Substitutions in a minibinder against a DUF1667 domain-containing protein

The target is a DUF1667 domain-containing protein from Bacillota: MIKHITCTVCPLSCEITLEIGENNEIISLTGNRCNRGKVYATKEHTAPERTLTTTVRVRGGVHPLLPVRTDQPIPKGKLKEAMLATAQLEVEAPVKMGTVIVENFLDLGVNLVASRDLERG

Starting binder: GPEEKAREALNMYIAYIKEAVEKNDGDAPLTKEEVKEIVDVIKKVMGFSDEIAQELYDGMVDIFVPENS

Folding the sequences together gives this model.
Amino acid sequence: MIKHITCTVCPLSCEITLEIGENNEIISLTGNRCNRGKVYATKEHTAPERTLTTTVRVRGGVHPLLPVRTDQPIPKGKLKEAMLATAQLEVEAPVKMGTVIVENFLDLGVNLVASRDLERG
Amino acid sequence: GPEEKAREALNMYIAYIKEAVEKNDGDAPLTKEEVKEIVDVIKKVMGFSDEIAQELYDGMVDIFVPENS
Repeated sequence: MIKHITCTVCPLSCEITLEIGENNEIISLTGNRCNRGKVYATKEHTAPERTLTTTVRVRGGVHPLLPVRTDQPIPKGKLKEAMLATAQLEVEAPVKMGTVIVENFLDLGVNLVASRDLERG
Repeated sequence: GPEEKAREALNMYIAYIKEAVEKNDGDAPLTKEEVKEIVDVIKKVMGFSDEIAQELYDGMVDIFVPENS
């Protein structure tokens, strides 16, 4: 099976091609321009992570939602749980960009932070 | 009013989620059942009508469940 991964380690955005065996093992890896791309594609196949970008509810703001993100990537398999948790959160306007909304979010060692300012309405 | 704020919330939610998925290589990590569960929670906490909740569900399925296109 052939799988394509875009490397996001640097601005070159290399298109890495993986050949995957029946046991989900990597048979070959090509298209990387550096060793960091190989490491990235290997991890992406075996233990993918994503920076969560979503919203939380806002009381009293000019908008009803505040954009938030995790300050480090989280396991891809945790995305549903993370979205459910953030759907239940509520913050009070105003909020400044960078404000920590939740420390040690989902016990993952990352913080959920505001991605934008949001003023009181 | 409340319907205007609900429509704004729907549009913002879809836009931000779509952007996040595209930055993470566009993988679709959710099933339709998982999307429904998330939408049901959002509908309840935001007070969305059935119509707005259905639009949210459809938008999230398009984003997270690739074989629905």

All structures and binding outcomes here are computed by a structure prediction model, and none comes from an assay.

1. What happens with alanine in place of Tyr16, in the binder's first helix? Result: The variant is predicted to bind more weakly, so the starting design remains the parent sequence. Tyrosine rests against the target's Thr55 and Pro67, whereas the alanine variant cannot be placed reliably, suggesting that this sequence depends on the ring for support.

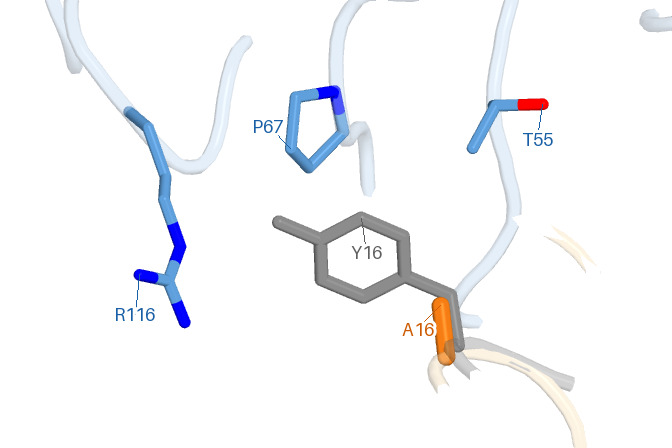
Alanine in place of Tyr16, overlaid on the earlier pose near target Thr55, Pro67 and Arg116, with the old side chain gray, the new one orange and target residues blue. Only one of the repeated predictions is pictured each time, with dashes for its possible hydrogen bonds; the text counts only contacts that most of the models share.

2. What about phenylalanine in place of Ile17, one position along? Result: The modelled interaction gets far stronger, and this becomes the parent sequence. Phenylalanine keeps isoleucine's contact with the target's Thr54 and also reaches Met83. An aromatic ring suits methionine's flexible, sulfur-containing side chain, and spanning a target strand and helix probably anchors the binder.

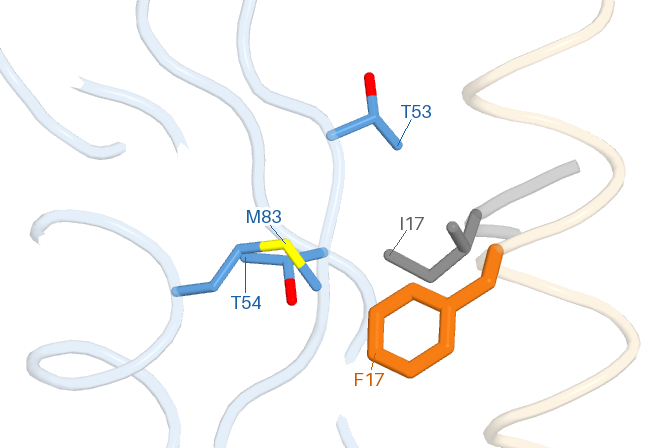
Phenylalanine in place of Ile17, with target Thr53, Thr54 and Met83.

3. How does alanine in place of Tyr16 fare in this parent sequence? Result: It is predicted to stabilize the complex and is kept. Position 16 gives up the target's Thr55 and Pro67, but now touches Thr54 and forms a backbone hydrogen bond with Thr53. Binder residues Ala9, Met12 and Glu19 gain contacts with target Leu65, Pro67 and Thr53, respectively. With Phe17 as an anchor, a small side chain may let the helix settle closer to the strand.

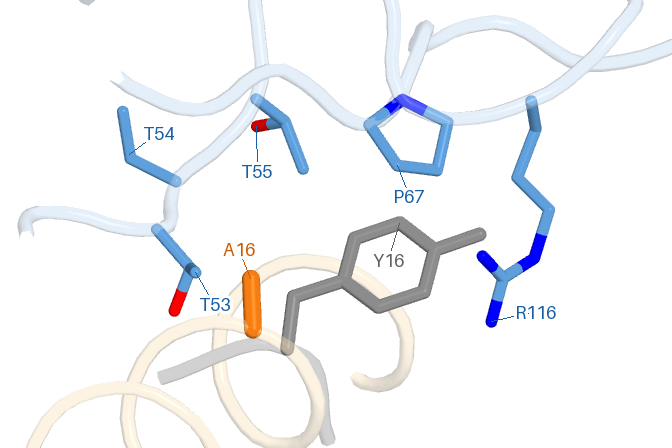
Alanine in place of Tyr16, with target Thr53, Thr54, Thr55 and Pro67.

4. What does glutamine in place of Glu19 do in the same helix? Result: The variant scores below the parent sequence and is dropped. Glutamate lies against the target's Thr53, which glutamine only grazes. The binder also loses Ala16's hydrogen bond and the contacts of Met12 and Phe17 with target Pro67 and Thr54, hinting that the helix shifts.

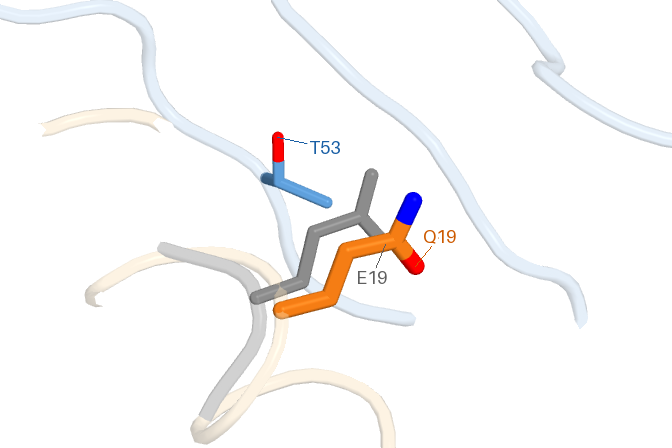
Glutamine in place of Glu19, with target Thr53.

5. What follows from methionine in place of Ala20, also in the first helix? Result: The variant is predicted to bind more tightly and becomes the parent sequence. The backbone hydrogen bond to the target's Thr53 persists, while methionine adds packing against Leu52, Thr53 and Met83. The binder's Asn24 also meets target Thr51. A long, flexible side chain plausibly fills nonpolar space that alanine leaves empty.

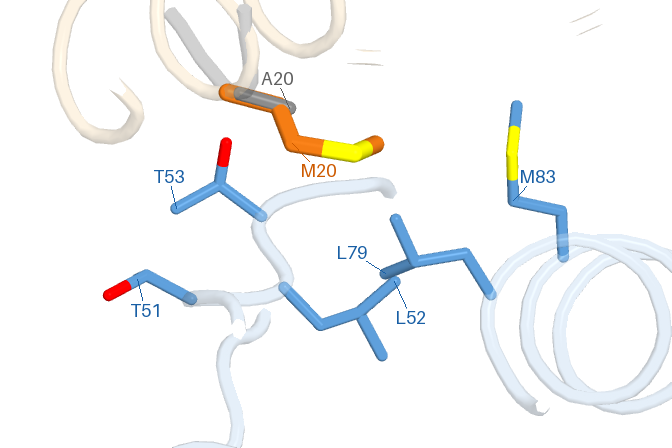
Methionine in place of Ala20, with target Leu52, Thr53 and Met83.

6. In the binder's second helix, what is the effect of arginine in place of Glu34? Result: It is predicted to destabilize the complex severely, so glutamate stays. Glu34 sits against the target's Lys80, while the arginine variant has no dependable bound arrangement. Repulsion between positive charges is a likely cause, though there are no new contacts to confirm it.

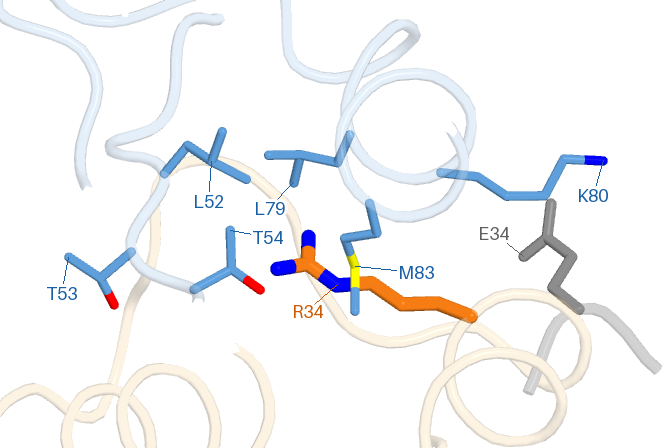
Arginine in place of Glu34, overlaid on the earlier pose near target Leu79, Lys80 and Met83.

7. With Met20 in the binder, how does glutamine in place of Glu19 fare? Result: The variant scores level with the parent sequence and is not kept. Contact with the target's Thr53 fades again, but this time the neighboring contacts survive, perhaps because Met20 steadies the helix.

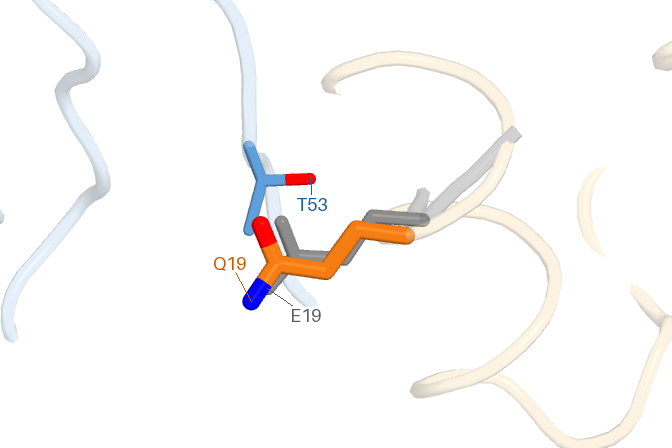
Glutamine in place of Glu19, beside target Thr53.

8. What about valine in place of Glu8, early in the first helix? Result: The modelled interaction is essentially unchanged, and Glu8 stays. Glutamate touches the target's His63 and Pro64 and hydrogen-bonds to the histidine, while valine retains only Pro64. That bond seems to add little, possibly because water competes for it.

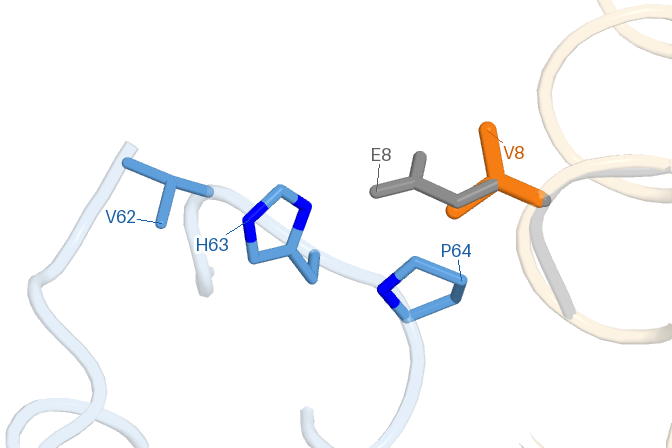
Valine in place of Glu8, with target Val62, His63 and Pro64.

9. What does valine in place of Glu37 do in the second helix? Result: It is expected neither to help nor to hurt, and is set aside. The salt bridge to the target's Lys80 gives way to simple packing, contact with Leu84 persists, and the binder's Asn24 loses its packing against target Thr51. Nonpolar contact may compensate for the missing charge pair.

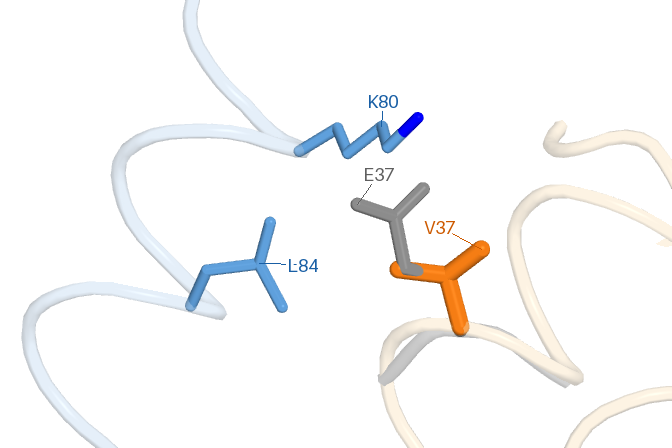
Valine in place of Glu37, with target Lys80 and Leu84.

10. Back in the first helix, how does leucine in place of Phe17 compare? Result: The modelled interaction gets weaker, so Phe17 remains. Leucine reaches the target's Met83 but not Thr54, and the binder's Met20 loses its own contact with that methionine. Isoleucine and leucine each touch only one of these partners, so the ring's advantage appears to be its reach to both.

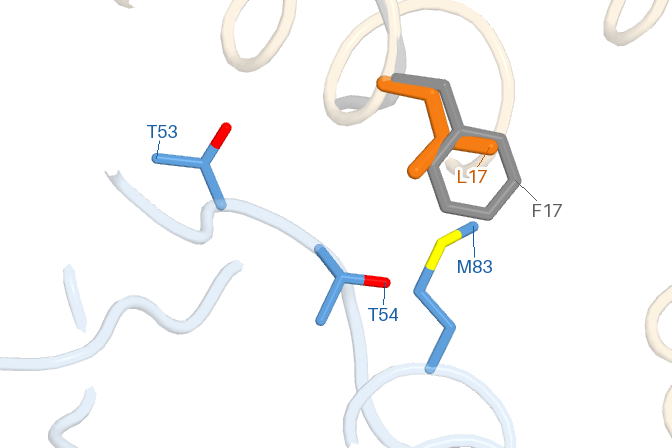
Leucine in place of Phe17, with target Thr53, Thr54 and Met83.

11. In the third helix, what comes of histidine in place of Met60? Result: The variant scores far below the parent sequence and is dropped. Methionine only brushes the target's Met83, and histidine makes no lasting target contact. Binder Asp27 and Leu30 lose their packing against target Arg50 and Met83, respectively. Direct contact hardly explains so large an effect, but a polar ring might disturb the binder's own core.

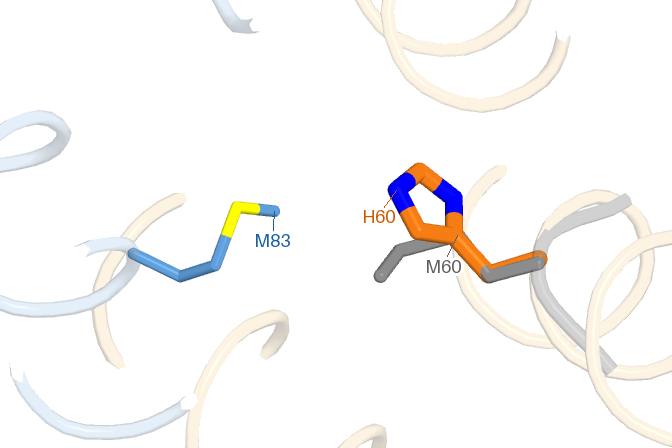
Histidine in place of Met60, with target Met83.

12. What about methionine in place of Leu30, in the loop after the first helix? Result: Predicted binding holds steady, and the parent sequence stands. Both side chains touch the target's Met83, and methionine adds Lys80 without evident benefit.

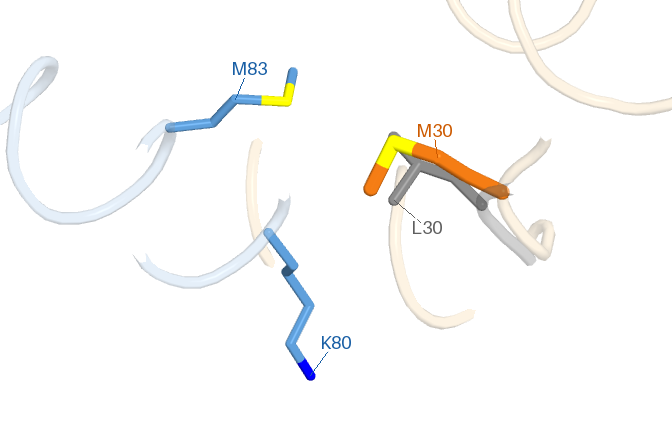
Methionine in place of Leu30, with target Lys80 and Met83.

13. What happens with tryptophan in place of Met20 in the first helix? Result: The substitution is expected to hurt badly and is rejected. Tryptophan still meets the target's Leu52 and Thr53 but trades Met83 for Leu79. Target Thr53 loses its backbone hydrogen bonds with binder positions 16 and 20, along with packing from Glu19 and Lys23. The bulky ring probably pries the helix off the strand. New contacts from binder Leu30 and Phe64 to target Leu79, and a hydrogen bond from Asn24 to target Arg50, do not compensate.

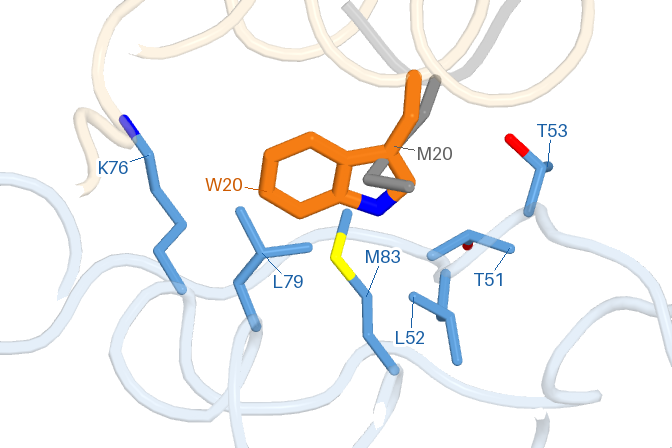
Tryptophan in place of Met20, with target Leu52, Thr53, Leu79 and Met83.

14. Near that helix's end, what does tyrosine in place of Lys23 do? Result: It scores about the same, and lysine stays. Lysine touches the target's Thr51 and Thr53, tyrosine only Thr51, and the binder's Asn24 no longer rests against the latter. These contacts appear dispensable.

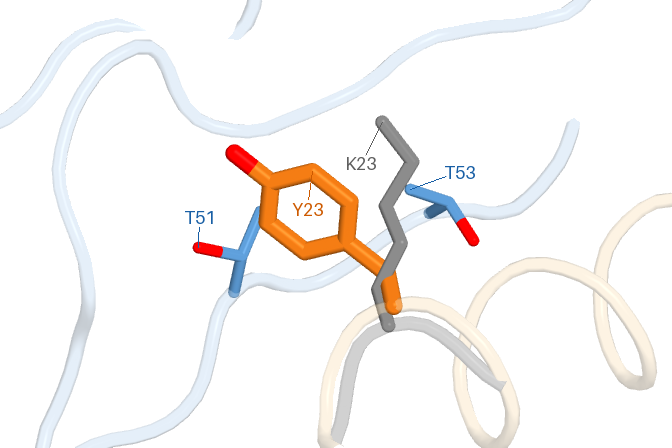
Tyrosine in place of Lys23, with target Thr51 and Thr53.

15. How does leucine in place of Ile38 fare in the second helix? Result: The complex is predicted to be about as stable, and Ile38 is retained. Either isomer lies against the target's Lys80, Met83 and Leu84, although binder Lys23 slips off target Thr53 in the variant. Branching seems to matter little here.

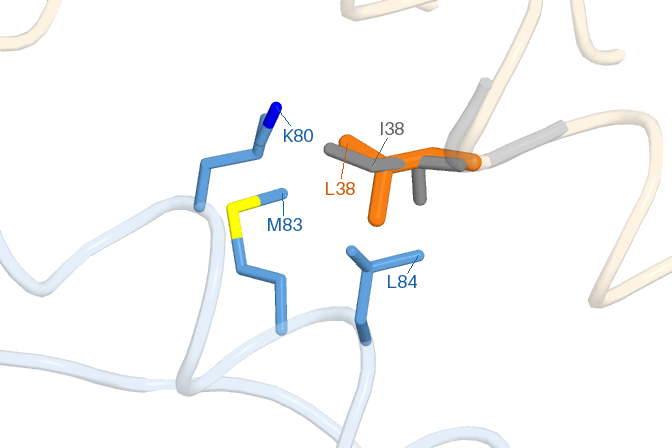
Leucine in place of Ile38, with target Lys80, Met83 and Leu84.

16. And methionine in place of Val45, farther along that helix? Result: The modelled interaction is no stronger or weaker, so valine stays. Packing and a backbone hydrogen bond with the target's Arg57 persist, as might be expected of a bond that needs no particular side chain. Methionine adds target Gln88, while binder Lys23 loses target Thr53.

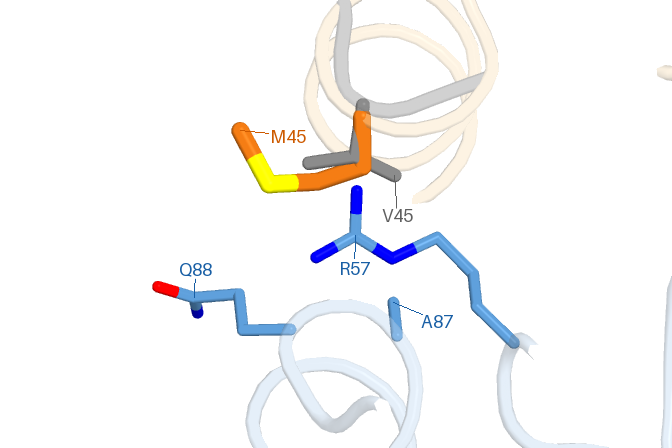
Methionine in place of Val45, with target Arg57, Ala87 and Gln88.

17. What of methionine in place of Val41, a turn earlier? Result: The variant scores alongside the parent sequence and is not adopted. Both residues contact the target's Leu84 and Gln88, so the extra length finds no new partner.

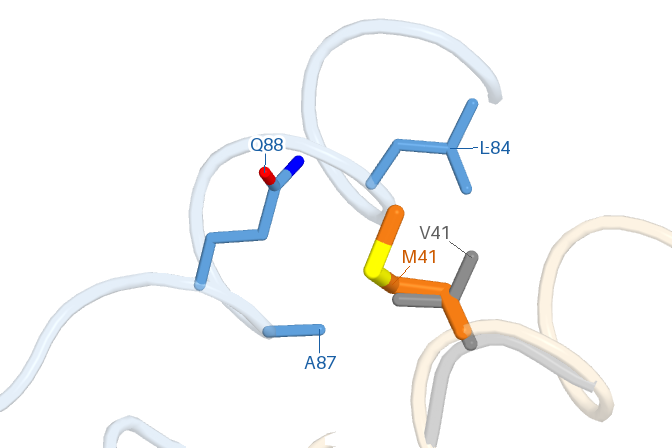
Methionine in place of Val41, with target Leu84, Ala87 and Gln88.

18. What does phenylalanine in place of Leu30 do in the binder's loop? Result: Predicted binding is much the same, and leucine stays. The ring keeps the target's Met83 and adds Lys80 and Leu79, which binder Met20 and Pro29 now also touch. Binder Asp27 moves away from the like-charged target Glu44 but loses its backbone hydrogen bond to Arg50. Binder Lys23 approaches the positive target Arg69, and Asn24 loses its packing against target Thr51. Gains and losses may cancel.

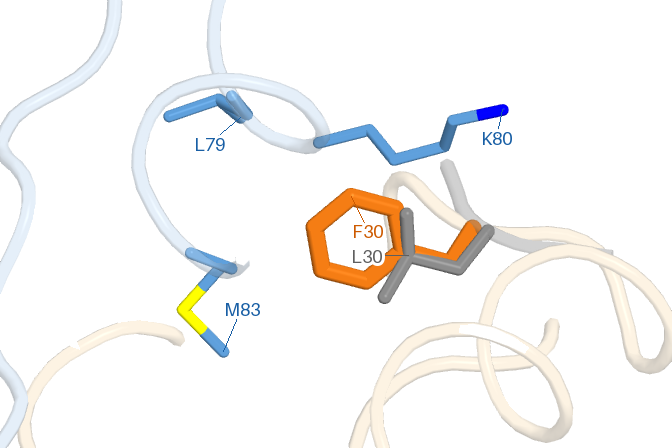
Phenylalanine in place of Leu30, with target Leu79, Lys80 and Met83.

The best design is variant 5, which carries Ala16, Phe17 and Met20. Its interface is modelled with confidence, and it is predicted to bind far more tightly than the starting design.

Final binder: GPEEKAREALNMYIAAFKEMVEKNDGDAPLTKEEVKEIVDVIKKVMGFSDEIAQELYDGMVDIFVPENS

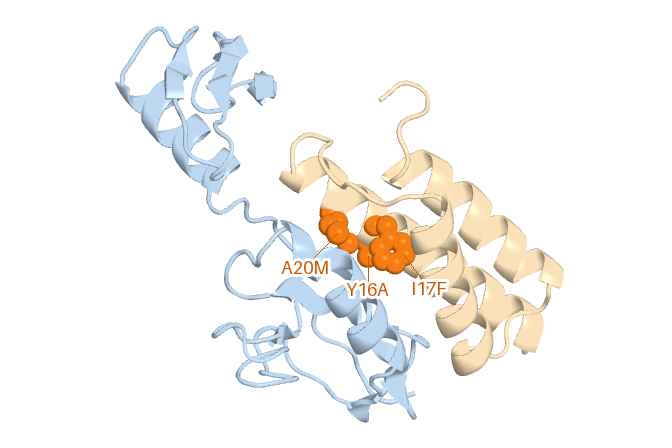
The final complex, with the target pale blue, the binder pale orange and the side chains that differ from the start as orange spheres.

What, then, does this target want from a binder? The predictions favor a first helix held against the target's Thr53 by backbone hydrogen bonds, with nonpolar side chains reaching across to its Met83. On the binder, that means an aromatic ring at position 17, a flexible methionine at 20 and, once Phe17 is present, a small alanine at 16. Binder positions 30, 38, 41 and 45 accept the other nonpolar residues tried, without predicted gain, and the polar side chains at 8, 23 and 37 are individually replaceable.

The predictions also favor keeping the binder's Glu34 beside target Lys80, its Met60 despite scant target contact, and its Glu19, where glutamine is neutral at best. They argue against leucine at 17 and, most strongly, against tryptophan's bulk at 20, arginine's positive charge at 34 and histidine's polar ring at 60.